# Side-chain substitutions in a minibinder against Centromere protein S

A site built from helices poses a problem of both shape and solvation: a binder must cover exposed nonpolar side chains without depriving nearby polar groups of water or a partner. On Centromere protein S from leotiomyceta, aliphatic and aromatic residues lie interspersed with serines, threonines and carboxylates.

The target sequence, which may be one domain of the protein, is: MADATSQDDRERLKSALWFAVGKIVDEEALNRGMNATPQFIGALTELVWAQIENISIDLETFASHAGRSTVTTADVLLLARKNPDLQQIMQTYVDECKAQKASK

The starting design is a helical minibinder of 92 residues: SVEKLVELLKEAGGGDSPVAKMLLALFLAQIVNEKNPITRSILLKALIELLGGDYDAVDEAVDDVYEQNPDDPENKELYEKLKAAIKEAREN

Co-folded model of the target and the binder:
């Protein structure tokens, strides 16, 4: 994290997301013989960003509630609590990681 | 806080971080639930671009998480959807 401040990194990441979304949307619009508006690209970027930010807040909240400053696999499992199929996949992965540590 | 999340996600491709790989798998699963394949491709590409454009790291994280879960048909279906979405995003 050579020159990172949280605000500078946030702006950089959001700009990268906007650029990626704009590039991808333009390519898809060209394949369909259409043009995407800057307003559509901006709105989609904001929706994606908000989702990422909400997940970040949840993870920090879960870790803090447990008295930790770091995110663990338990916190990620809580994020998946409303998707049982995904949560089971992740739980099995966690169990395998623990078994590998214990045997190695 | 988003910066820490992105840094954590980048560990999925470069190290042995179960947390990072699980979190990446979570984002990918949410993306593949998008019914519109164009929107799904856009979201996936945008996520990978935030991670530095490393499609191989994302693909490996899915393999690592799924290879521990071979026995449920719904889990296999999710894995296949994830792999197909990553391949589609890489190839456009």
């Amino acid at each position: 994290m050579a020159d990172a401040t949280s605000q500078d990194d946030r702006e950089r990441l959001k700009s990268a997301l906007w650029f990626a979304v704009g590039k991808i949307v333009d390519e898809e619009a060209l394949n369909r013989g259409m043009n995407a508006t800057p307003q559509f690209i901006g709105a989609l970027t904001e929706l994606v960003w908000a989702q990422i930010e909400n997940i970040s807040i949840d993870l920090e909240t879960f870790a803090s509630h447990a008295g930790r400053s770091t995110v663990t696999t338990a916190d990620v499992l809580l994020l998946a609590r409303k998707n049982p199929d995904l949560q089971q996949i992740m739980q099995t992965y966690v169990d395998e990681c623990k078994a590998q540590k214990a045997s190695k | 806080s988003v910066e820490k999340l992105v840094e954590l996600l980048k560990e999925a491709g470069g190290g042995d971080s179960p947390v990072a790989k699980m979190l990446l798998a979570l984002f990918l699963a949410q993306i593949v639930n998008e019914k519109n394949p164009i929107t799904r491709s856009i979201l996936l590409k945008a996520l990978i671009e935030l991670l530095g454009g490393d499609y191989d790291a994302v693909d490996e994280a899915v393999d690592d998480v799924y290879e521990q879960n071979p026995d449920d048909p719904e889990n296999k279906e999710l894995y296949e959807k994830l792999k197909a979405a990553i391949k589609e995003a890489r190839e456009n």

All structures and outcomes described here are computed predictions rather than experimental measurements. Each variant carries substitutions in the binder and is compared with the running best from which it derives, initially the starting design.

## L5W, D64N and V65A

The combination of L5W, D64N and V65A is predicted to be strongly deleterious. Beforehand, binder Leu5 lies against target Ile52 and Ser56, while Val65 meets target Tyr93, which Asp64 only grazes. The variant cannot be placed reliably on the target. Tryptophan may be too bulky, or alanine too small to cover the tyrosine, but these effects cannot be separated.

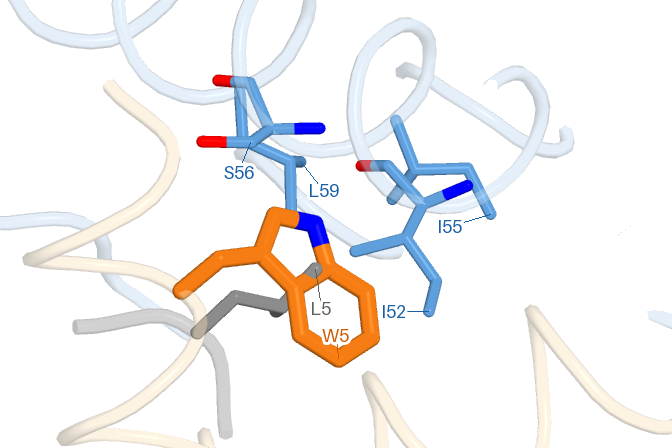
L5W is shown with the old side chain gray, the new one orange, and target Ile52, Ile55, Ser56 and Leu59 blue. Dashes in these pictures mark polar contacts in a single prediction; only those that persist from model to model count as bonds in the text.

## I42V and E49L

Together, I42V and E49L are predicted to be neutral and are not retained. On binder helix 3, Val42 keeps the isoleucine's contacts with target Ile24, Val25 and Leu44 and adds Val21. Leu49 meets target Ala20 as the glutamate did. Both substitutions offer nonpolar side chains to nonpolar partners, although binder Leu50 loses target Leu13 and Leu17.

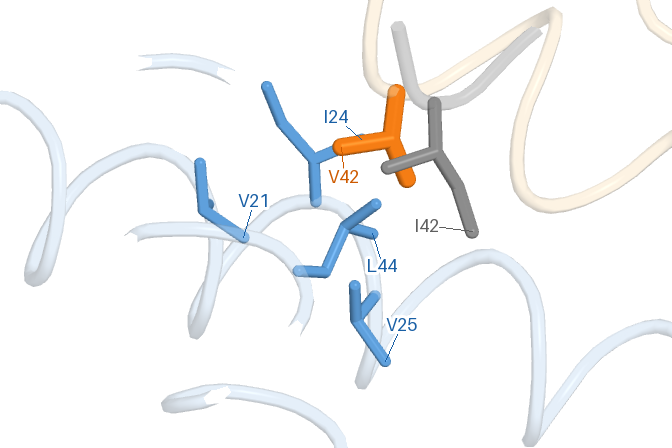
I42V is shown with target Val21, Ile24, Val25 and Leu44.

## E49V and Q68H

With E49V and Q68H, performance in silico is essentially unchanged, so the starting design stands. Binder Val49 still touches target Ala20, again suggesting that this position needs no charge. In a binder loop, His68 gains a hydrogen bond to target Glu96 but gives up the glutamine's contacts with Thr92 and Tyr93, possibly an even exchange.

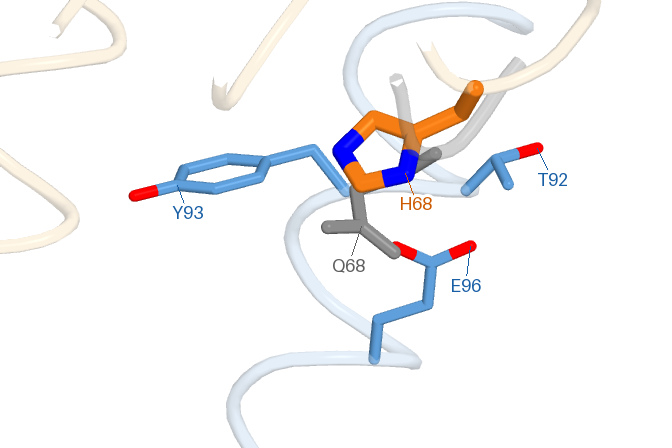
Q68H appears beside target Thr92, Tyr93 and Glu96.

## V19S and I42F

The variant carrying V19S and I42F underperforms in silico. Binder Ser19 stays beside target Thr72 and Thr73 but loses Val71, whereas Phe42 adds target Val21 and Val48 to the isoleucine's partners. Wider contact thus guarantees no gain: the ring may crowd its patch, or serine may supply too little nonpolar surface.

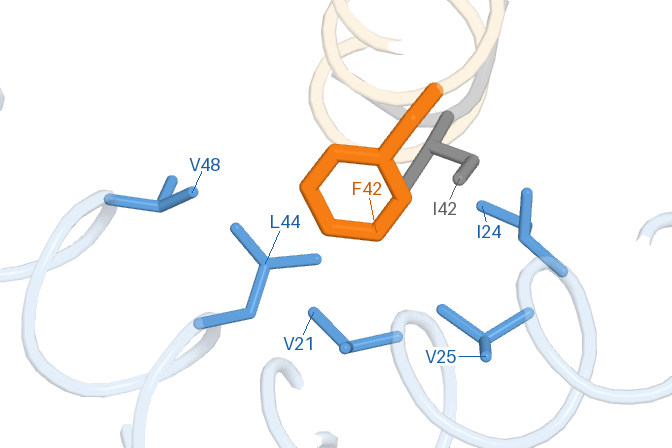
I42F is drawn among target Val21, Ile24, Val25, Leu44 and Val48.

## A25D and E49Q

Pairing A25D with E49Q is predicted to be highly deleterious. Originally, binder Ala25 just reaches target Met90 and Glu49 rests on target Ala20; the variant yields no dependable bound arrangement. Since position 49 accepts other residues, the likelier cause is the cost of desolvating an aspartate near methionine.

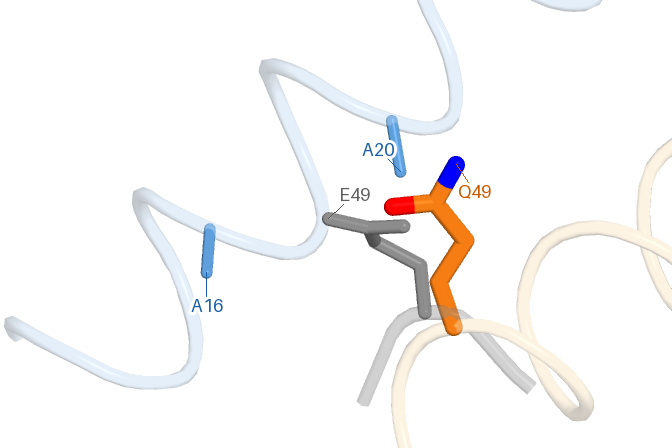
E49Q is shown with target Ala16 and Ala20.

## S1V and L50I

Introducing S1V and L50I gives a variant that underperforms in silico. In the running best, binder Ser1 makes a backbone hydrogen bond with target Ser56, and Leu50 covers target Leu13 and Leu17. Isoleucine branches closer to the backbone and might fit there less well, but the modelled complex is too uncertain to establish a cause.

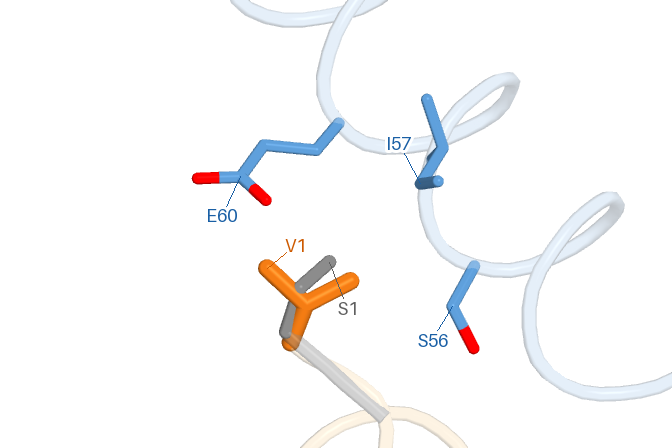
S1V appears with target Ser56, Ile57 and Glu60.

## L23V and L50F

The variant with L23V and L50F outperforms the starting design in silico and becomes the running best. Binder Phe50 retains target Leu13 and Leu17 and adds Ala16, whose small side chain plausibly leaves room for a ring. Binder position 23 exchanges target Leu59 for Val76, and Val2 gains a backbone hydrogen bond with target Ser56. Credit belongs to the two substitutions jointly.

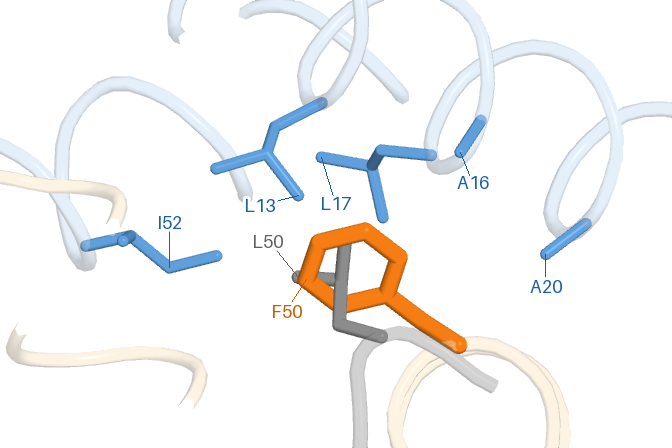
L50F is shown with target Leu13, Ala16, Leu17, Ala20 and Ile52.

## M22I and F50L

M22I combined with the reversion F50L is predicted to be deleterious. Binder Met22 nestles among target Thr73, Val76, Leu77, Met90, Tyr93 and Val94, and the shorter, stiffer isoleucine misses Leu77. Leu50 only skims target Leu13, Leu17 and Ile52. Both substitutions may therefore leave hydrophobic surface poorly covered.

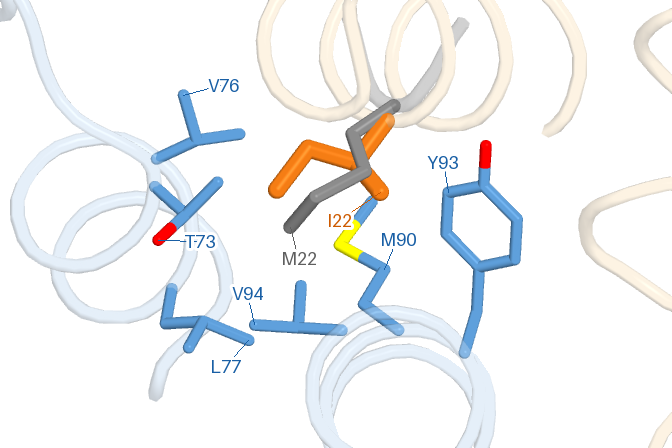
M22I is drawn among target Thr73, Val76, Leu77, Met90, Tyr93 and Val94.

## V6T and V19L

A variant bearing V6T and V19L underperforms the running best in silico. Binder Thr6 preserves the valine's contact with target Leu13 but brings a hydroxyl to a nonpolar partner. Leu19 adds target Val71 to Thr72 and Thr73, yet further along helix 2, Val23 loses target Val76 and Leu26 loses target Ala80 and Met90. The larger residue may alter how this helix sits.

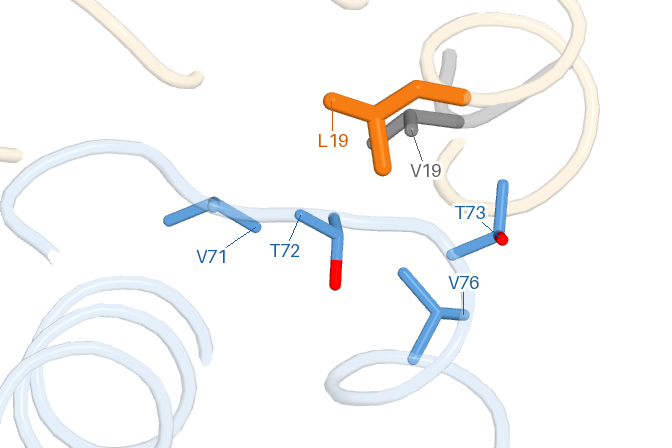
V19L appears beside target Val71, Thr72, Thr73 and Val76.

## S1K and F27I

S1K and F27I are jointly predicted to be beneficial, and both are carried forward. Binder Lys1 maintains backbone hydrogen bonds with target Ser56 and Glu60 and now lies against Glu60, where its positive charge may help, although no salt bridge is modelled. Ile27 keeps target Ile55 while relinquishing the phenylalanine's contacts with Gln51 and Ile52. Either substitution could account for the gain.

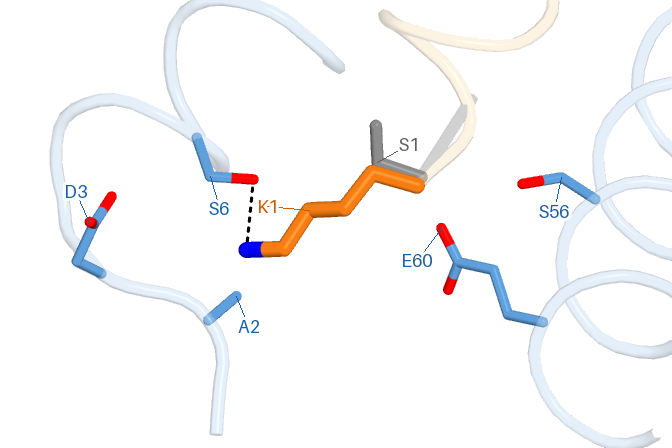
S1K is shown with target residues including Asp3, Ser56 and Glu60.

## E3A and V6F

With E3A and V6F, the design underperforms severely in silico. Binder Glu3, despite its proximity to the like-charged target Asp9, contacts Leu13 and hydrogen-bonds to the backbone of target Arg10. Alanine forfeits that bond and scarcely reaches the surface. Binder Phe6 meets only target Leu13, as valine did, so its bulk may be a burden.

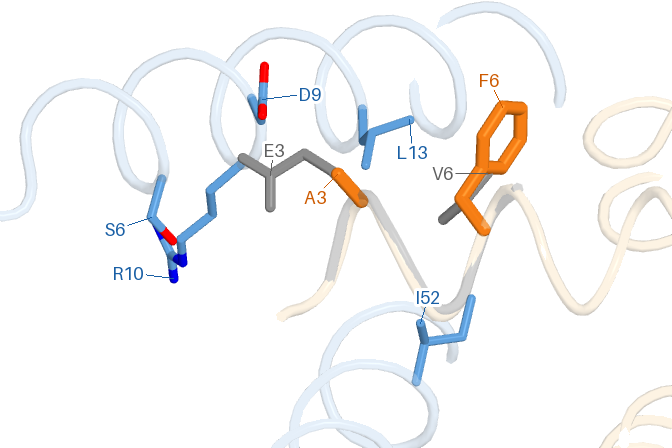
E3A and V6F are drawn with target Ser6, Asp9, Arg10, Leu13 and Ile52.

## F50L and N69H

The predicted effect of F50L with N69H is deleterious. Binder His69 retains target Ile89 and Thr92 and adds a hydrogen bond to the latter. Leu50, however, makes only marginal contact with target Leu13, Ala16, Leu17 and Ile52, all covered by phenylalanine. The similar result alongside M22I suggests that the ring matters, though neither variant isolates it.

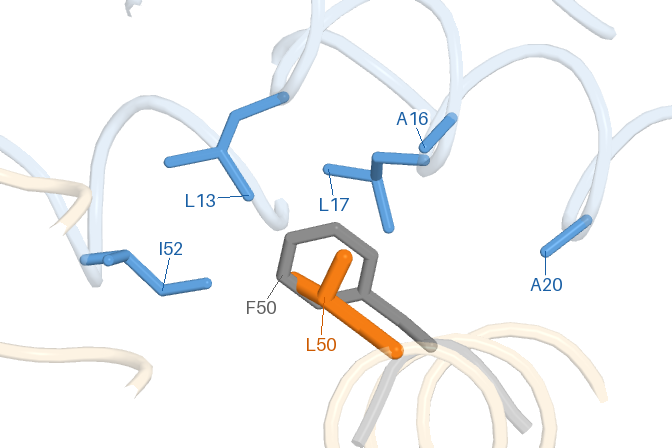
F50L appears with target Leu13, Ala16, Leu17, Ala20 and Ile52.

## L5Q, F50V and L78Y

Combining L5Q, F50V and L78Y is predicted to be strongly deleterious. Binder Gln5 trades the leucine's contacts with target Ile52 and Ile55 for a hydrogen bond to Glu60, and Val50 also loses target Ile52. Tyr78 hydrogen-bonds to target Asn83, whereas leucine brushed Ile89. The new polar bonds, which compete with water, probably cannot repay the lost hydrophobic burial and the loosened binder N-terminus.

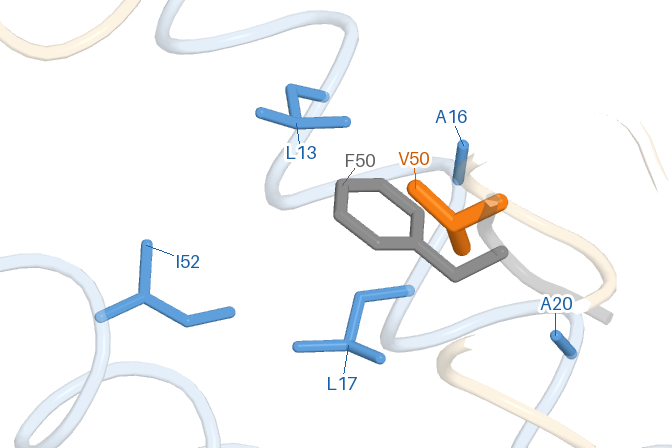
F50V is shown beside target Leu13, Ala16, Leu17, Ala20 and Ile52.

## K1Y and K45M

The K1Y and K45M variant underperforms by a wide margin in silico. Binder Tyr1 still touches target Glu60 but loses the backbone hydrogen bond with it, and Met45 meets target Ile24 as lysine did. These modest changes hardly explain the outcome. Removing positive charges near target Glu60 and Glu28 may contribute.

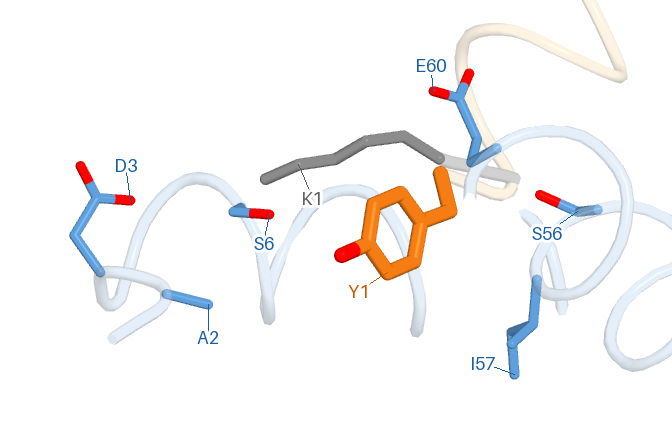
K1Y is drawn with target residues including Ser56, Ile57 and Glu60.

## Q30N, T39I and Y66F

Q30N, T39I and Y66F together outperform the running best in silico and are adopted. Binder Asn30 settles against target Gln51, which glutamine only approached. Ile39 engages target Phe40, replacing the threonine's glancing contact with Leu44, and Phe66 keeps the tyrosine's contact with target Ile89. Removing hydroxyls near nonpolar partners plausibly helps, but the individual contributions are unresolved.

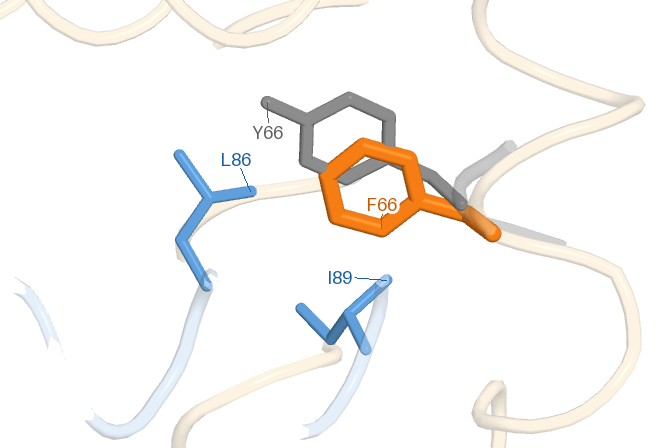
Y66F appears beside target Leu86 and Ile89.

## V19T, I42E and E74R

The set V19T, I42E and E74R is predicted to be highly deleterious and is discarded. Binder Thr19 gains a hydrogen bond to the backbone of target Thr73, and Arg74 turns a like-charge pairing with target Asp85 into a salt bridge. Glu42, however, loses target Val25 and places a carboxylate beside target Ile24 and Glu28. Desolvation and repulsion there probably outweigh the polar gains.

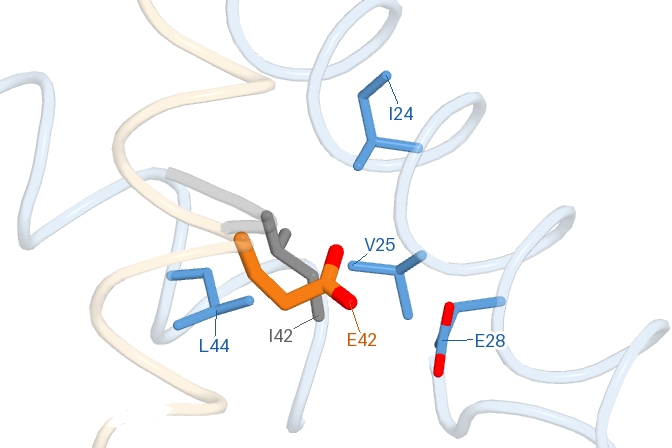
I42E is shown with target Ile24, Val25, Glu28 and Leu44.

## S1K, L23V, F27I, Q30N, T39I, L50F and Y66F in combination

The best design overall carries these seven substitutions, has a confidently modelled interface and greatly outperforms the starting design in silico.

Its sequence is: KVEKLVELLKEAGGGDSPVAKMVLALILANIVNEKNPIIRSILLKALIEFLGGDYDAVDEAVDDVFEQNPDDPENKELYEKLKAAIKEAREN

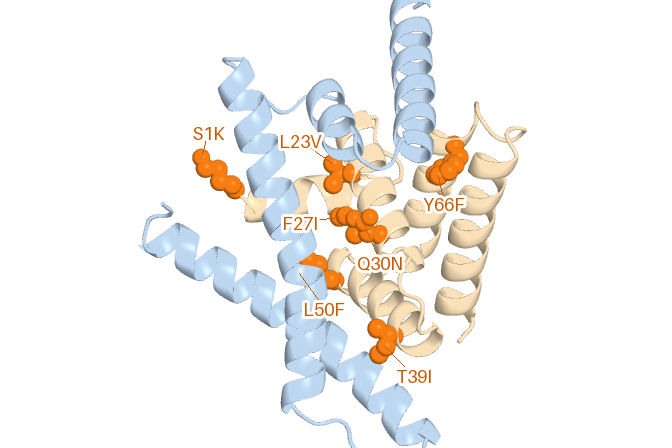
The whole final complex is shown with the target pale blue, the binder pale orange and side chains that differ from the start as orange spheres.

The predictions favor a broad nonpolar face with side chains sized to each patch. On binder helix 3, this means an aromatic ring at position 50 against target Leu13, Ala16, Leu17 and Ile52, and aliphatic residues at 39, 42 and 43. On helix 2, the favored design places flexible Met22 in the cluster around target Leu77 and Met90, supported by compact Val19, Val23 and Ile27. Helix 1 contributes Val2 and Leu5 at target Ile52 and Val6 at target Leu13, while binder Val65 and Phe66 cover target Tyr93 and Ile89.

Around this face, the predictions favor keeping binder Lys1, Lys45 and the hydrogen-bonding Glu3, whereas position 49 tolerates aliphatic replacements. They weigh against carboxylates at binder positions 25 and 42, smaller residues at 50, and polar or bulky aromatic residues at 5 and 6. Because every variant combines substitutions, these preferences remain inferences, but added hydrogen bonds or salt bridges repeatedly fail to rescue variants that give up hydrophobic contact.